Designing a minibinder against a mycobacterial PAS domain-containing protein

This site on a PAS domain-containing protein from Mycobacteriaceae posed a mixed chemical problem: exposed aromatic rings lay among charged side chains, across a helix and neighbouring strands. Covering such a surface means burying rings without leaving polar groups short of partners.

Target sequence: MHERRHLPPPTSAEGYLRQLPALALLDRLPTPMLGVELDGGIAYANPSCAGMLGYGDTATLSRSRLPHLLAGSEGRAPADCVETLRRSASAVVQWNHLEGYVIRGMVSSPMLLRKGDTLLLIGIVDVTDWLWETEYAHSG

Starting binder sequence: SSEEKAELIKELMEAIDDKGLNAGRNMAFENVDEGKLTKDDLREVREHYRRVKREREARRRARQ

The two are predicted to dock like this:
Amino acid sequence: MHERRHLPPPTSAEGYLRQLPALALLDRLPTPMLGVELDGGIAYANPSCAGMLGYGDTATLSRSRLPHLLAGSEGRAPADCVETLRRSASAVVQWNHLEGYVIRGMVSSPMLLRKGDTLLLIGIVDVTDWLWETEYAHSG
Amino acid sequence: SSEEKAELIKELMEAIDDKGLNAGRNMAFENVDEGKLTKDDLREVREHYRRVKREREARRRARQ
């Protein structure tokens, strides 16, 4: 872990933001964030993501693997799960909550798009309650 | 059958009471996904969900 506190204090808000470590910002976001390695390992999860999926802390969530977190995907090859998730930008994906129910989460486009990136970094919006209130309000 | 649907609806409403809003809602989603119920069949379940949710919010507010 490296700290860059020997730089001069920034003179602008933009300068301040440029010095902020990216992980500290992700940790504070109210939006669930998840970083998945190409082998299905969880390299990063913020507290909002842990809370959404019912984990007590990010460390416990990070010990899991993507096939376990995606509904119906236990036993699938991890690389296939990662590719499914990569293709699901702006789509609702079903996630396993630790208590055994499913969270319907809309996934973002990958935030790391550089060639050679080994990490799939996404945001997730929990839309379960919204779907329940809108999709099931008028039967048909 | 209509009797089977009524029993499923009763079970979903009981799950909301006993297991919580999230668990009951998940079971309702699953029954529609599996074709055991239609979205229309869930009208009473959704009304019960709202009643329980409102009651829990009211109790939380009164304790503060």
């Amino acid at each position: 872990m490296h700290e860059r506190r020997h730089l001069p204090p920034p003179t602008s808000a933009e300068g301040y933001l440029r010095q902020l470590p990216a992980l500290a910002l992700l940790d504070r976001l109210p939006t669930p964030m998840l970083g998945v390695e190409l082998d299905g390992g969880i390299a990063y999860a913020n507290p909002s993501c842990a809370g959404m999926l019912g984990y007590g802390d990010t460390a416990t969530l990070s010990r899991s693997r993507l096939p376990h977190l995606l509904a119906g995907s236990e036993g699938r090859a991890p690389a296939d799960c990662v590719e499914t998730l990569r293709r699901s930008a702006s789509a609702v994906v079903q996630w396993n909550h630790l208590e055994g129910y499913v969270i319907r989460g809309m996934v973002s486009s990958p935030m790391l798009l550089r060639k050679g990136d080994t990490l799939l970094l996404i945001g997730i919006v929990d839309v379960t309650d919204w779907l329940w209130e809108t999709e099931y309000a008028h039967s048909g | 059958s209509s009797e089977e649907k009524a029993e499923l609806i009763k079970e979903l409403m009981e799950a909301i009471d006993d297991k919580g809003l999230n668990a009951g809602r998940n079971m309702a989603f699953e029954n529609v996904d599996e074709g055991k119920l239609t979205k229309d069949d869930l009208r009473e379940v959704r009304e019960h969900y709202r009643r329980v949710k409102r009651e829990r919010e009211a109790r939380r507010r009164a304790r503060q």

The 64-residue binder faced the site with its second and third helices; residues numbered above 64 here are the target's. All structures and changes in binding were computed, and none was measured experimentally. Each mutant was made from the running best and compared with it, and substitutions were carried forward only where stated.

1. Changing phenylalanine 29 to asparagine, in helix 2, gave a much poorer predicted binder. The ring had rested against the target's Arg104, Trp132 and Tyr136, and the mutant could not be placed reliably. A small polar amide probably suited this largely aromatic patch poorly.

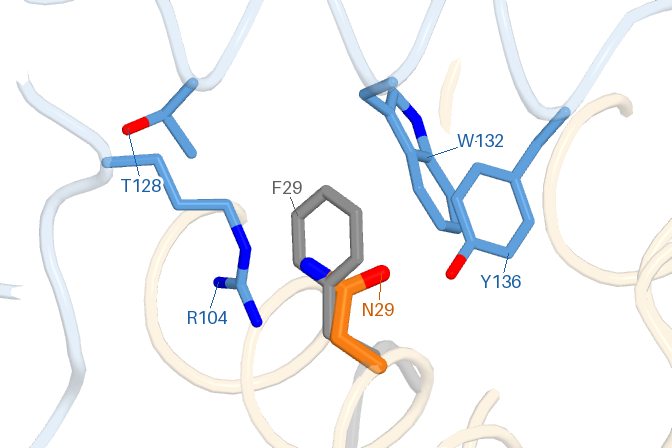
Phenylalanine 29 (gray) to asparagine (orange), overlaid on the earlier pose, with target Arg104, Trp132 and Tyr136 in blue. Dashes in these pictures mark polar contacts in a single prediction; the text goes by what most predictions agree on, which may be fewer bonds.

2. Arginine 46 to methionine, in helix 3, was predicted to destabilize the complex greatly. Arginine had lain along target Trp132, Tyr136 and Ala137, hydrogen bonding to the backbone of both aromatic residues. Methionine cannot donate such bonds, which may explain why no dependable binding mode emerged.

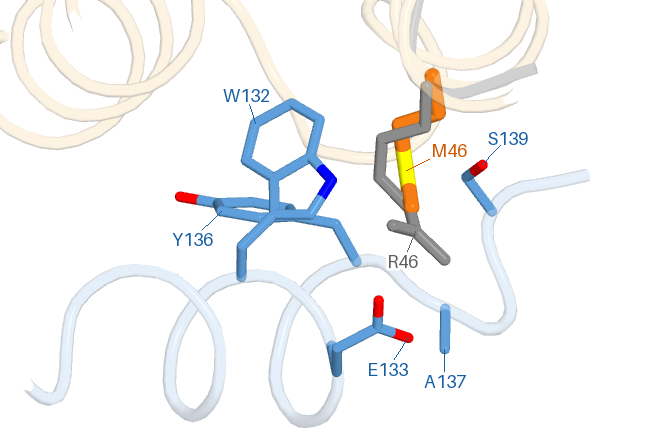
Arginine 46 to methionine, beside target Trp132, Tyr136 and Ala137.

3. With asparagine 26 to isoleucine, in helix 2, the design was expected to be a much weaker binder. Asparagine had touched target Tyr101 and hydrogen bonded to the backbone of Val102. The mutant's placement was uncertain, plausibly because a hydrocarbon side chain could not pair with that strand.

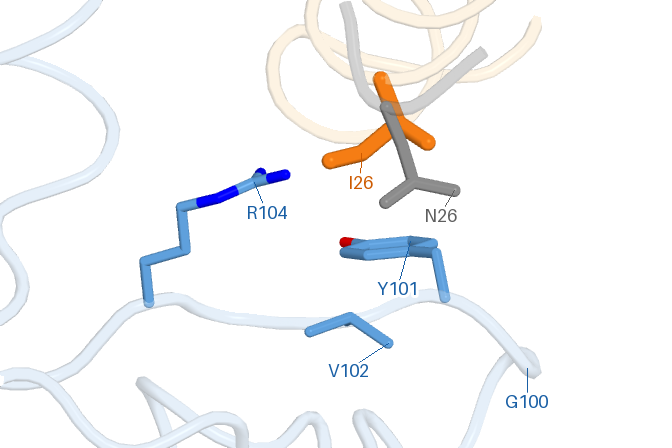
Asparagine 26 to isoleucine, near target Tyr101 and Val102.

4. Arginine 25 to methionine, in helix 2, produced a far poorer predicted binder. Arginine had formed a salt bridge with target Asp129 while lying against Thr128 and Trp132. Methionine offered a long chain without the charge, apparently too little to define a reliable complex.

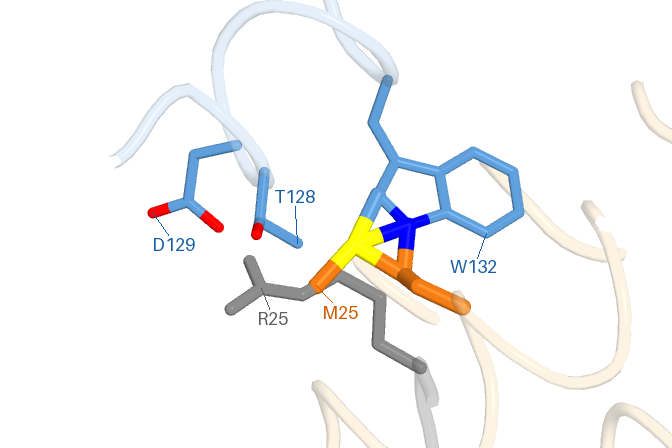
Arginine 25 to methionine, with target Thr128, Asp129 and Trp132.

5. Aspartate 33 to glutamate, in helix 2, was predicted to stabilize the complex and entered the running best. The salt bridge to target Arg104 persisted, perhaps with easier geometry from the longer side chain. Elsewhere, binder Phe29 gained contact with Thr128, and binder Tyr49 lost its hydrogen bond to Asp129.

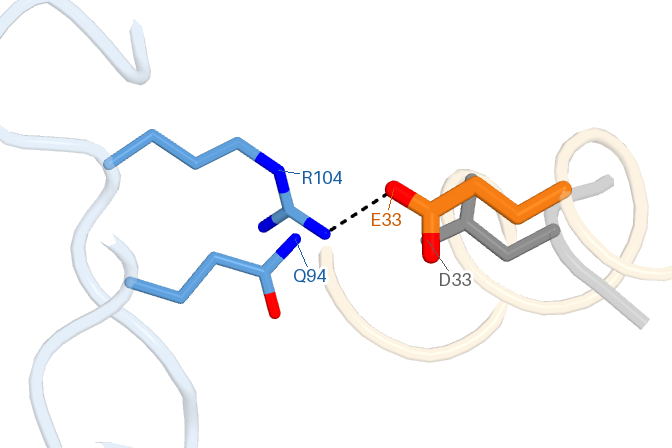
Aspartate 33 to glutamate, with target Gln94 and Arg104.

6. The mutant carrying phenylalanine 29 to isoleucine was expected to be a much weaker binder. Isoleucine still reached target Trp132 and Tyr136 but lost Arg104, Thr128 and Leu131, suggesting that it underfilled the space in this design. Despite some new packing elsewhere, binder Asn22 lost its hydrogen bond to Tyr101, and Arg50 its salt bridge to Glu133.

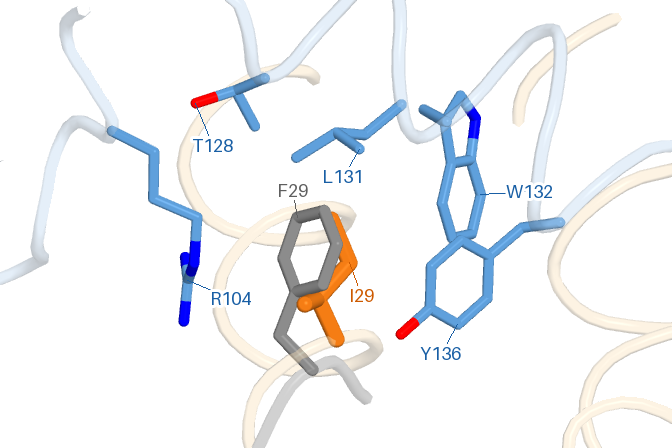
Phenylalanine 29 to isoleucine, among target Arg104, Thr128, Leu131, Trp132 and Tyr136.

7. Tyrosine 49 to phenylalanine and arginine 60 to glutamate, both in helix 3, together made a better predicted binder, and both were kept. The ring at 49 stayed against target Trp132, shedding a hydroxyl that no longer bonded to Asp129. Position 60 had no lasting target contact in either form. The contacts did not explain the gain, and neither substitution could be credited alone.

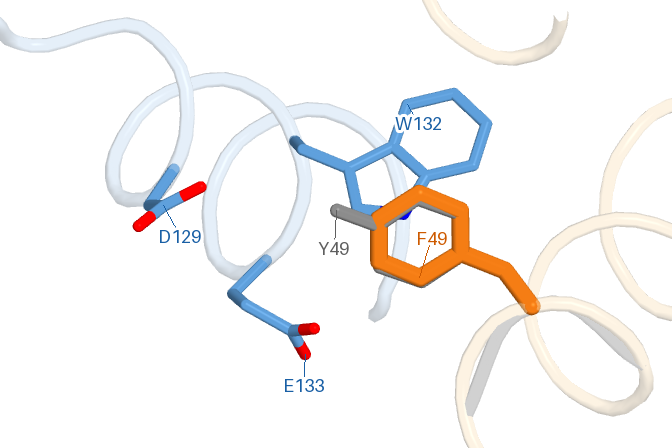
Tyrosine 49 to phenylalanine, near target Asp129, Trp132 and Glu133.

8. Phenylalanine 49 to glycine was predicted to destabilize the complex severely. It removed the ring from target Trp132, and glycine may also have loosened the helix. New contacts appeared elsewhere, but binder Asn22 let go of Tyr101, and Asn26 lost its bond to the Val102 backbone.

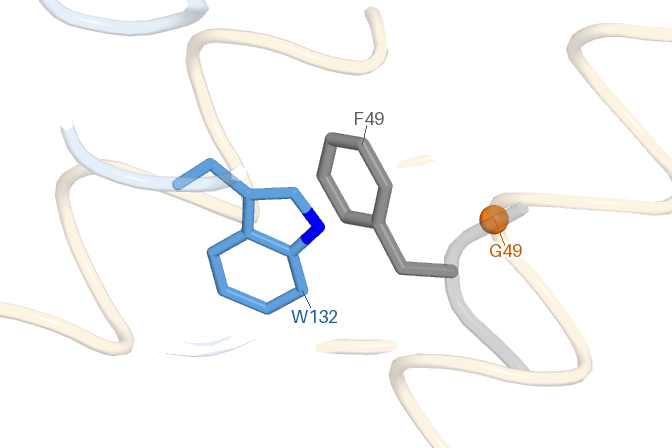
Phenylalanine 49 to glycine, beside target Trp132.

9. Aspartate 17 to threonine, in helix 1, left predicted binding about the same and was not kept. Neither side chain made sustained contact with the target, consistent with a position outside the interface.

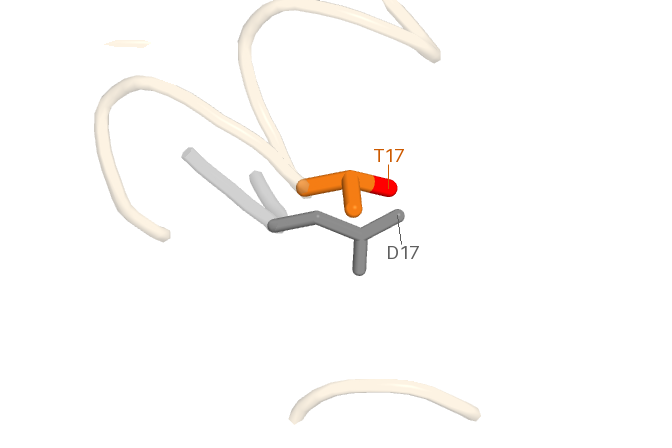
Aspartate 17 to threonine, with no target residue near enough to draw.

10. Combining asparagine 26 to glycine with phenylalanine 29 to tyrosine gave a much poorer predicted binder. Glycine gave up target Tyr101 and Val102, including the backbone hydrogen bond. Tyrosine bonded to the backbone of Thr128 and Trp132 but lost Leu131. Either substitution, or both, could have been responsible.

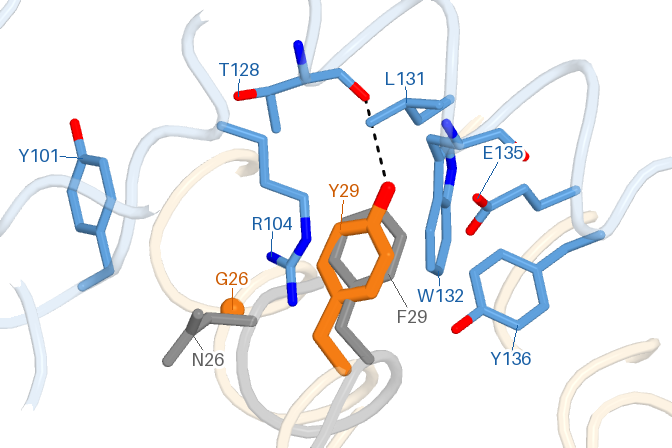
Asparagine 26 to glycine and phenylalanine 29 to tyrosine, with target Tyr101, Thr128, Leu131 and Trp132.

11. Arginine 25 to methionine, now made in the updated running best, was again expected to give a far weaker binder. With the salt bridge to target Asp129 removed, no trustworthy arrangement was found, reinforcing the inference that positive charge mattered here.

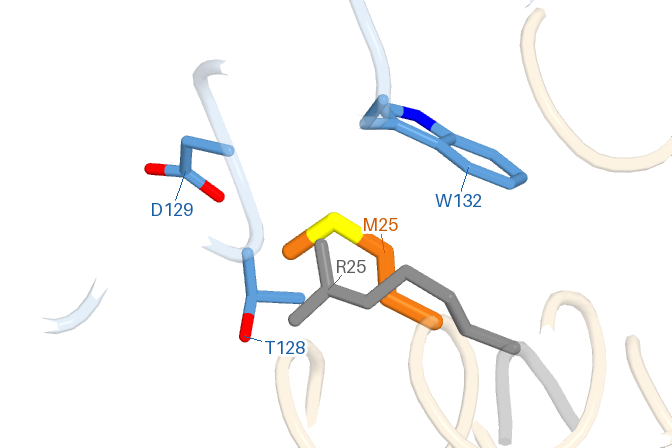
Arginine 25 to methionine, near target Thr128, Asp129 and Trp132.

12. A poorer predicted binder resulted from arginine 46 to leucine. Arginine had contacted target Trp132 and Ala137, whereas leucine met Trp132 and Tyr136, and binder Lys39 gained a salt bridge to Glu135. These contacts did not readily explain the decline, though losing a polar tip may have contributed.

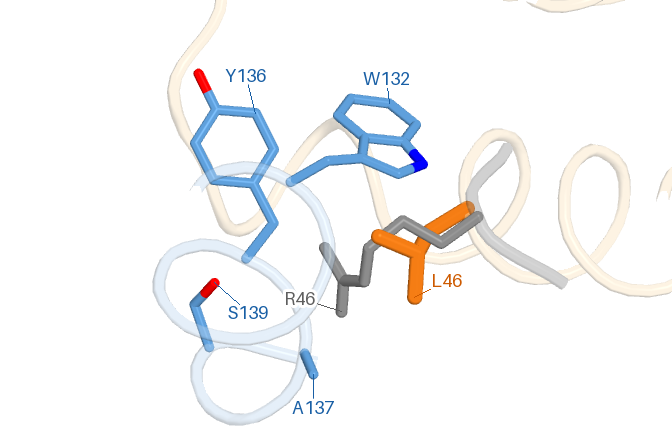
Arginine 46 to leucine, with target Trp132, Tyr136 and Ala137.

13. Arginine 25 to aspartate, together with arginine 43 to tyrosine in helix 3, was predicted to destabilize the complex greatly. The mutant had no reliable placement. Arg43 had made no steady target contact, so repulsion between the new aspartate and target Asp129 seemed the likelier cause, although the substitutions were not tested separately.

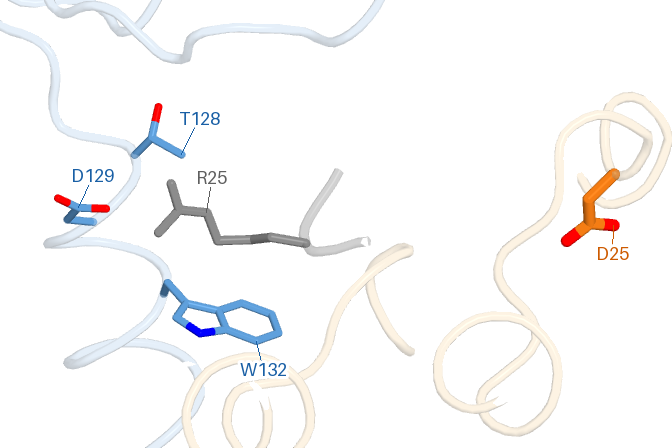
Arginine 25 to aspartate, overlaid on the earlier pose, with target Thr128, Asp129 and Trp132.

14. Alanine 28 to leucine, in helix 2, was expected to yield a much weaker binder. Alanine's methyl group had sat directly against target Trp132. The mutant could not be positioned with confidence, probably because leucine needed more room than the indole ring allowed.

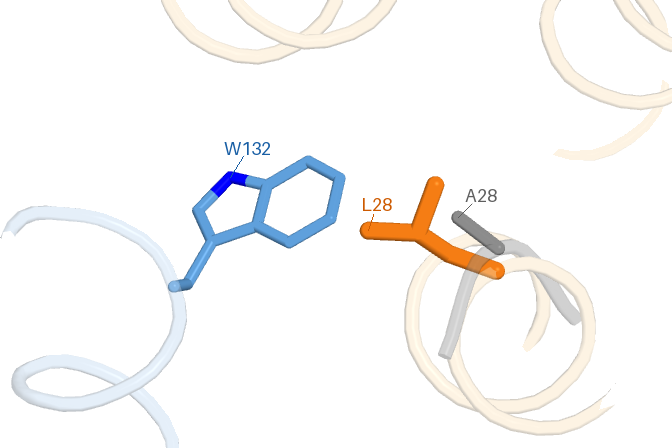
Alanine 28 to leucine, overlaid on the earlier pose, beside target Trp132.

15. After lysine 39 to glutamate, in helix 3, predicted binding was essentially unchanged, and the running best stood. Lysine had touched target Tyr136 and Ser139, while glutamate lay against the like-charged Glu135. Solvent exposure may have softened that repulsion.

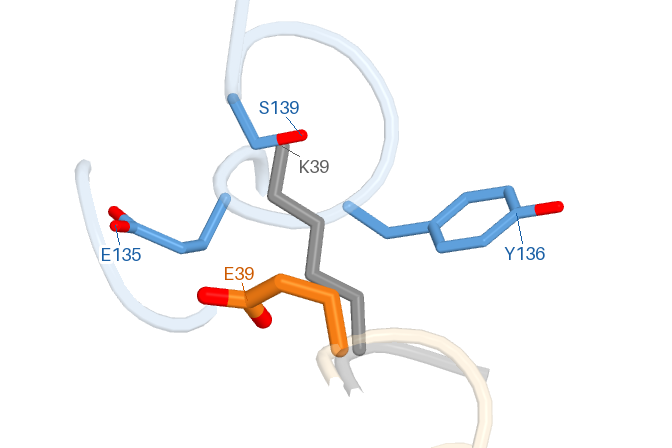
Lysine 39 to glutamate, near target Glu135, Tyr136 and Ser139.

16. Alanine 23 to isoleucine, in helix 2, gave a better predicted binder, which became the running best. Alanine had only grazed target Tyr101, whereas isoleucine settled against it, presumably burying more of the ring. Binder Lys39 also gained a salt bridge to Glu135, while Val45 lost contact with Trp132.

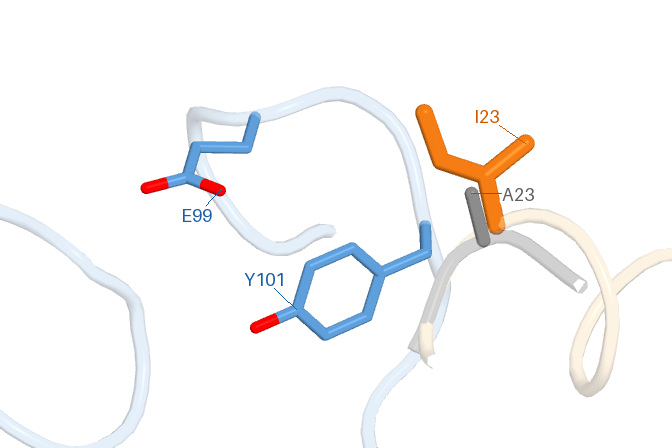
Alanine 23 to isoleucine, with target Glu99 and Tyr101.

17. Phenylalanine 29 to valine with arginine 46 to tyrosine was expected to bind about as well as the running best, and was not adopted. Valine retained only target Trp132 and Tyr136, and binder Glu33 lost a hydrogen bond to Gln94. Tyrosine kept arginine's aromatic contacts, added Glu133 and Ala137, and hydrogen bonded to Glu133. Gains at 46 may have offset losses at 29, but neither change was isolated.

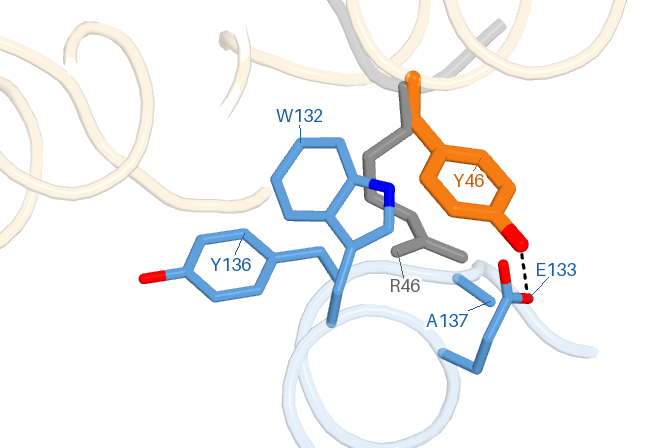
Arginine 46 to tyrosine, among target Trp132, Glu133, Tyr136 and Ala137.

18. Arginine 25 to tryptophan was predicted to destabilize the complex severely. The salt bridge to target Asp129 disappeared and the binder shifted, with tryptophan lying among Arg104, Leu131, Trp132, Glu135 and Tyr136. Binder Asn22 lost its hydrogen bond to Tyr101, and Asn26 its packing there. The new contacts apparently could not replace the original arrangement.

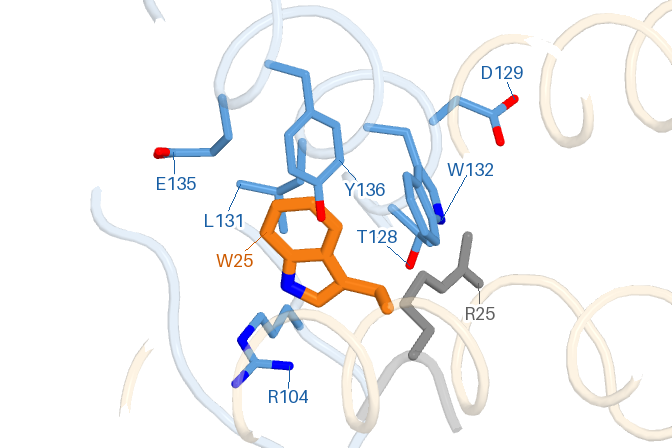
Arginine 25 to tryptophan, with target Arg104, Asp129, Leu131, Trp132 and Tyr136.

19. Asparagine 22 to glutamate, in helix 2, made neither a better nor a poorer predicted binder and was not kept. Glutamate stayed against target Tyr101 without asparagine's hydrogen bond, suggesting that this bond was dispensable.

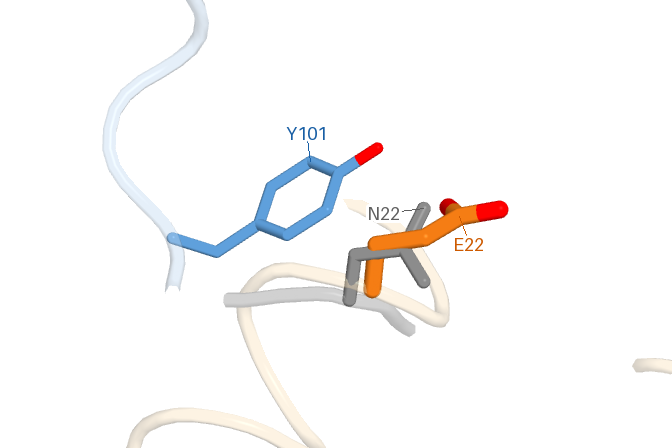
Asparagine 22 to glutamate, beside target Tyr101.

The best design overall was mutant 16, a far better predicted binder than the start, with a confidently modelled interface. It carried alanine 23 to isoleucine, aspartate 33 to glutamate, tyrosine 49 to phenylalanine and arginine 60 to glutamate.

Final binder sequence: SSEEKAELIKELMEAIDDKGLNIGRNMAFENVEEGKLTKDDLREVREHFRRVKREREARERARQ

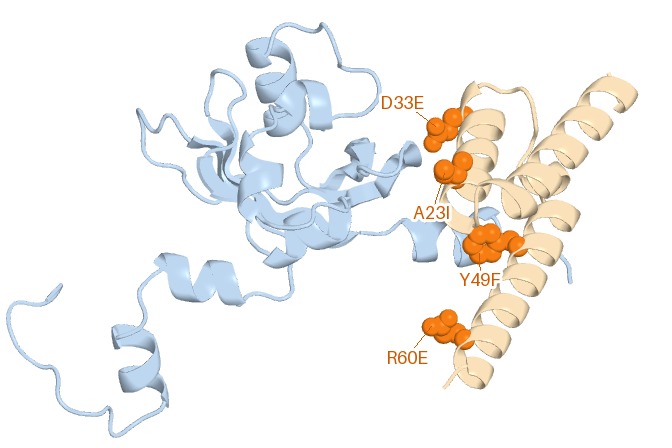
The final complex, with the target pale blue, the binder pale orange and side chains that differ from the start as orange spheres.

The predictions favored a binder that surrounded target Trp132 and covered Tyr136 and Tyr101, held in register by polar contacts. Around Trp132, that meant phenylalanine at binder positions 29 and 49, a small alanine at 28, and at 46 a large side chain with a polar tip, such as arginine. A smaller residue at 29 was tolerated only as valine alongside tyrosine at 46. Against Tyr101, the larger hydrophobic isoleucine was preferred at 23. The favored polar partners were binder Arg25 for target Asp129, Asn26 for the Val102 backbone, and Glu33 for Arg104.

Binder positions 17, 22 and 39 tolerated the substitutions tried. The predictions argued against removing the positive charge at 25 or the amide at 26, adding bulk at 28, shrinking 29 on its own, placing methionine or leucine at 46, or stripping the side chain from 49.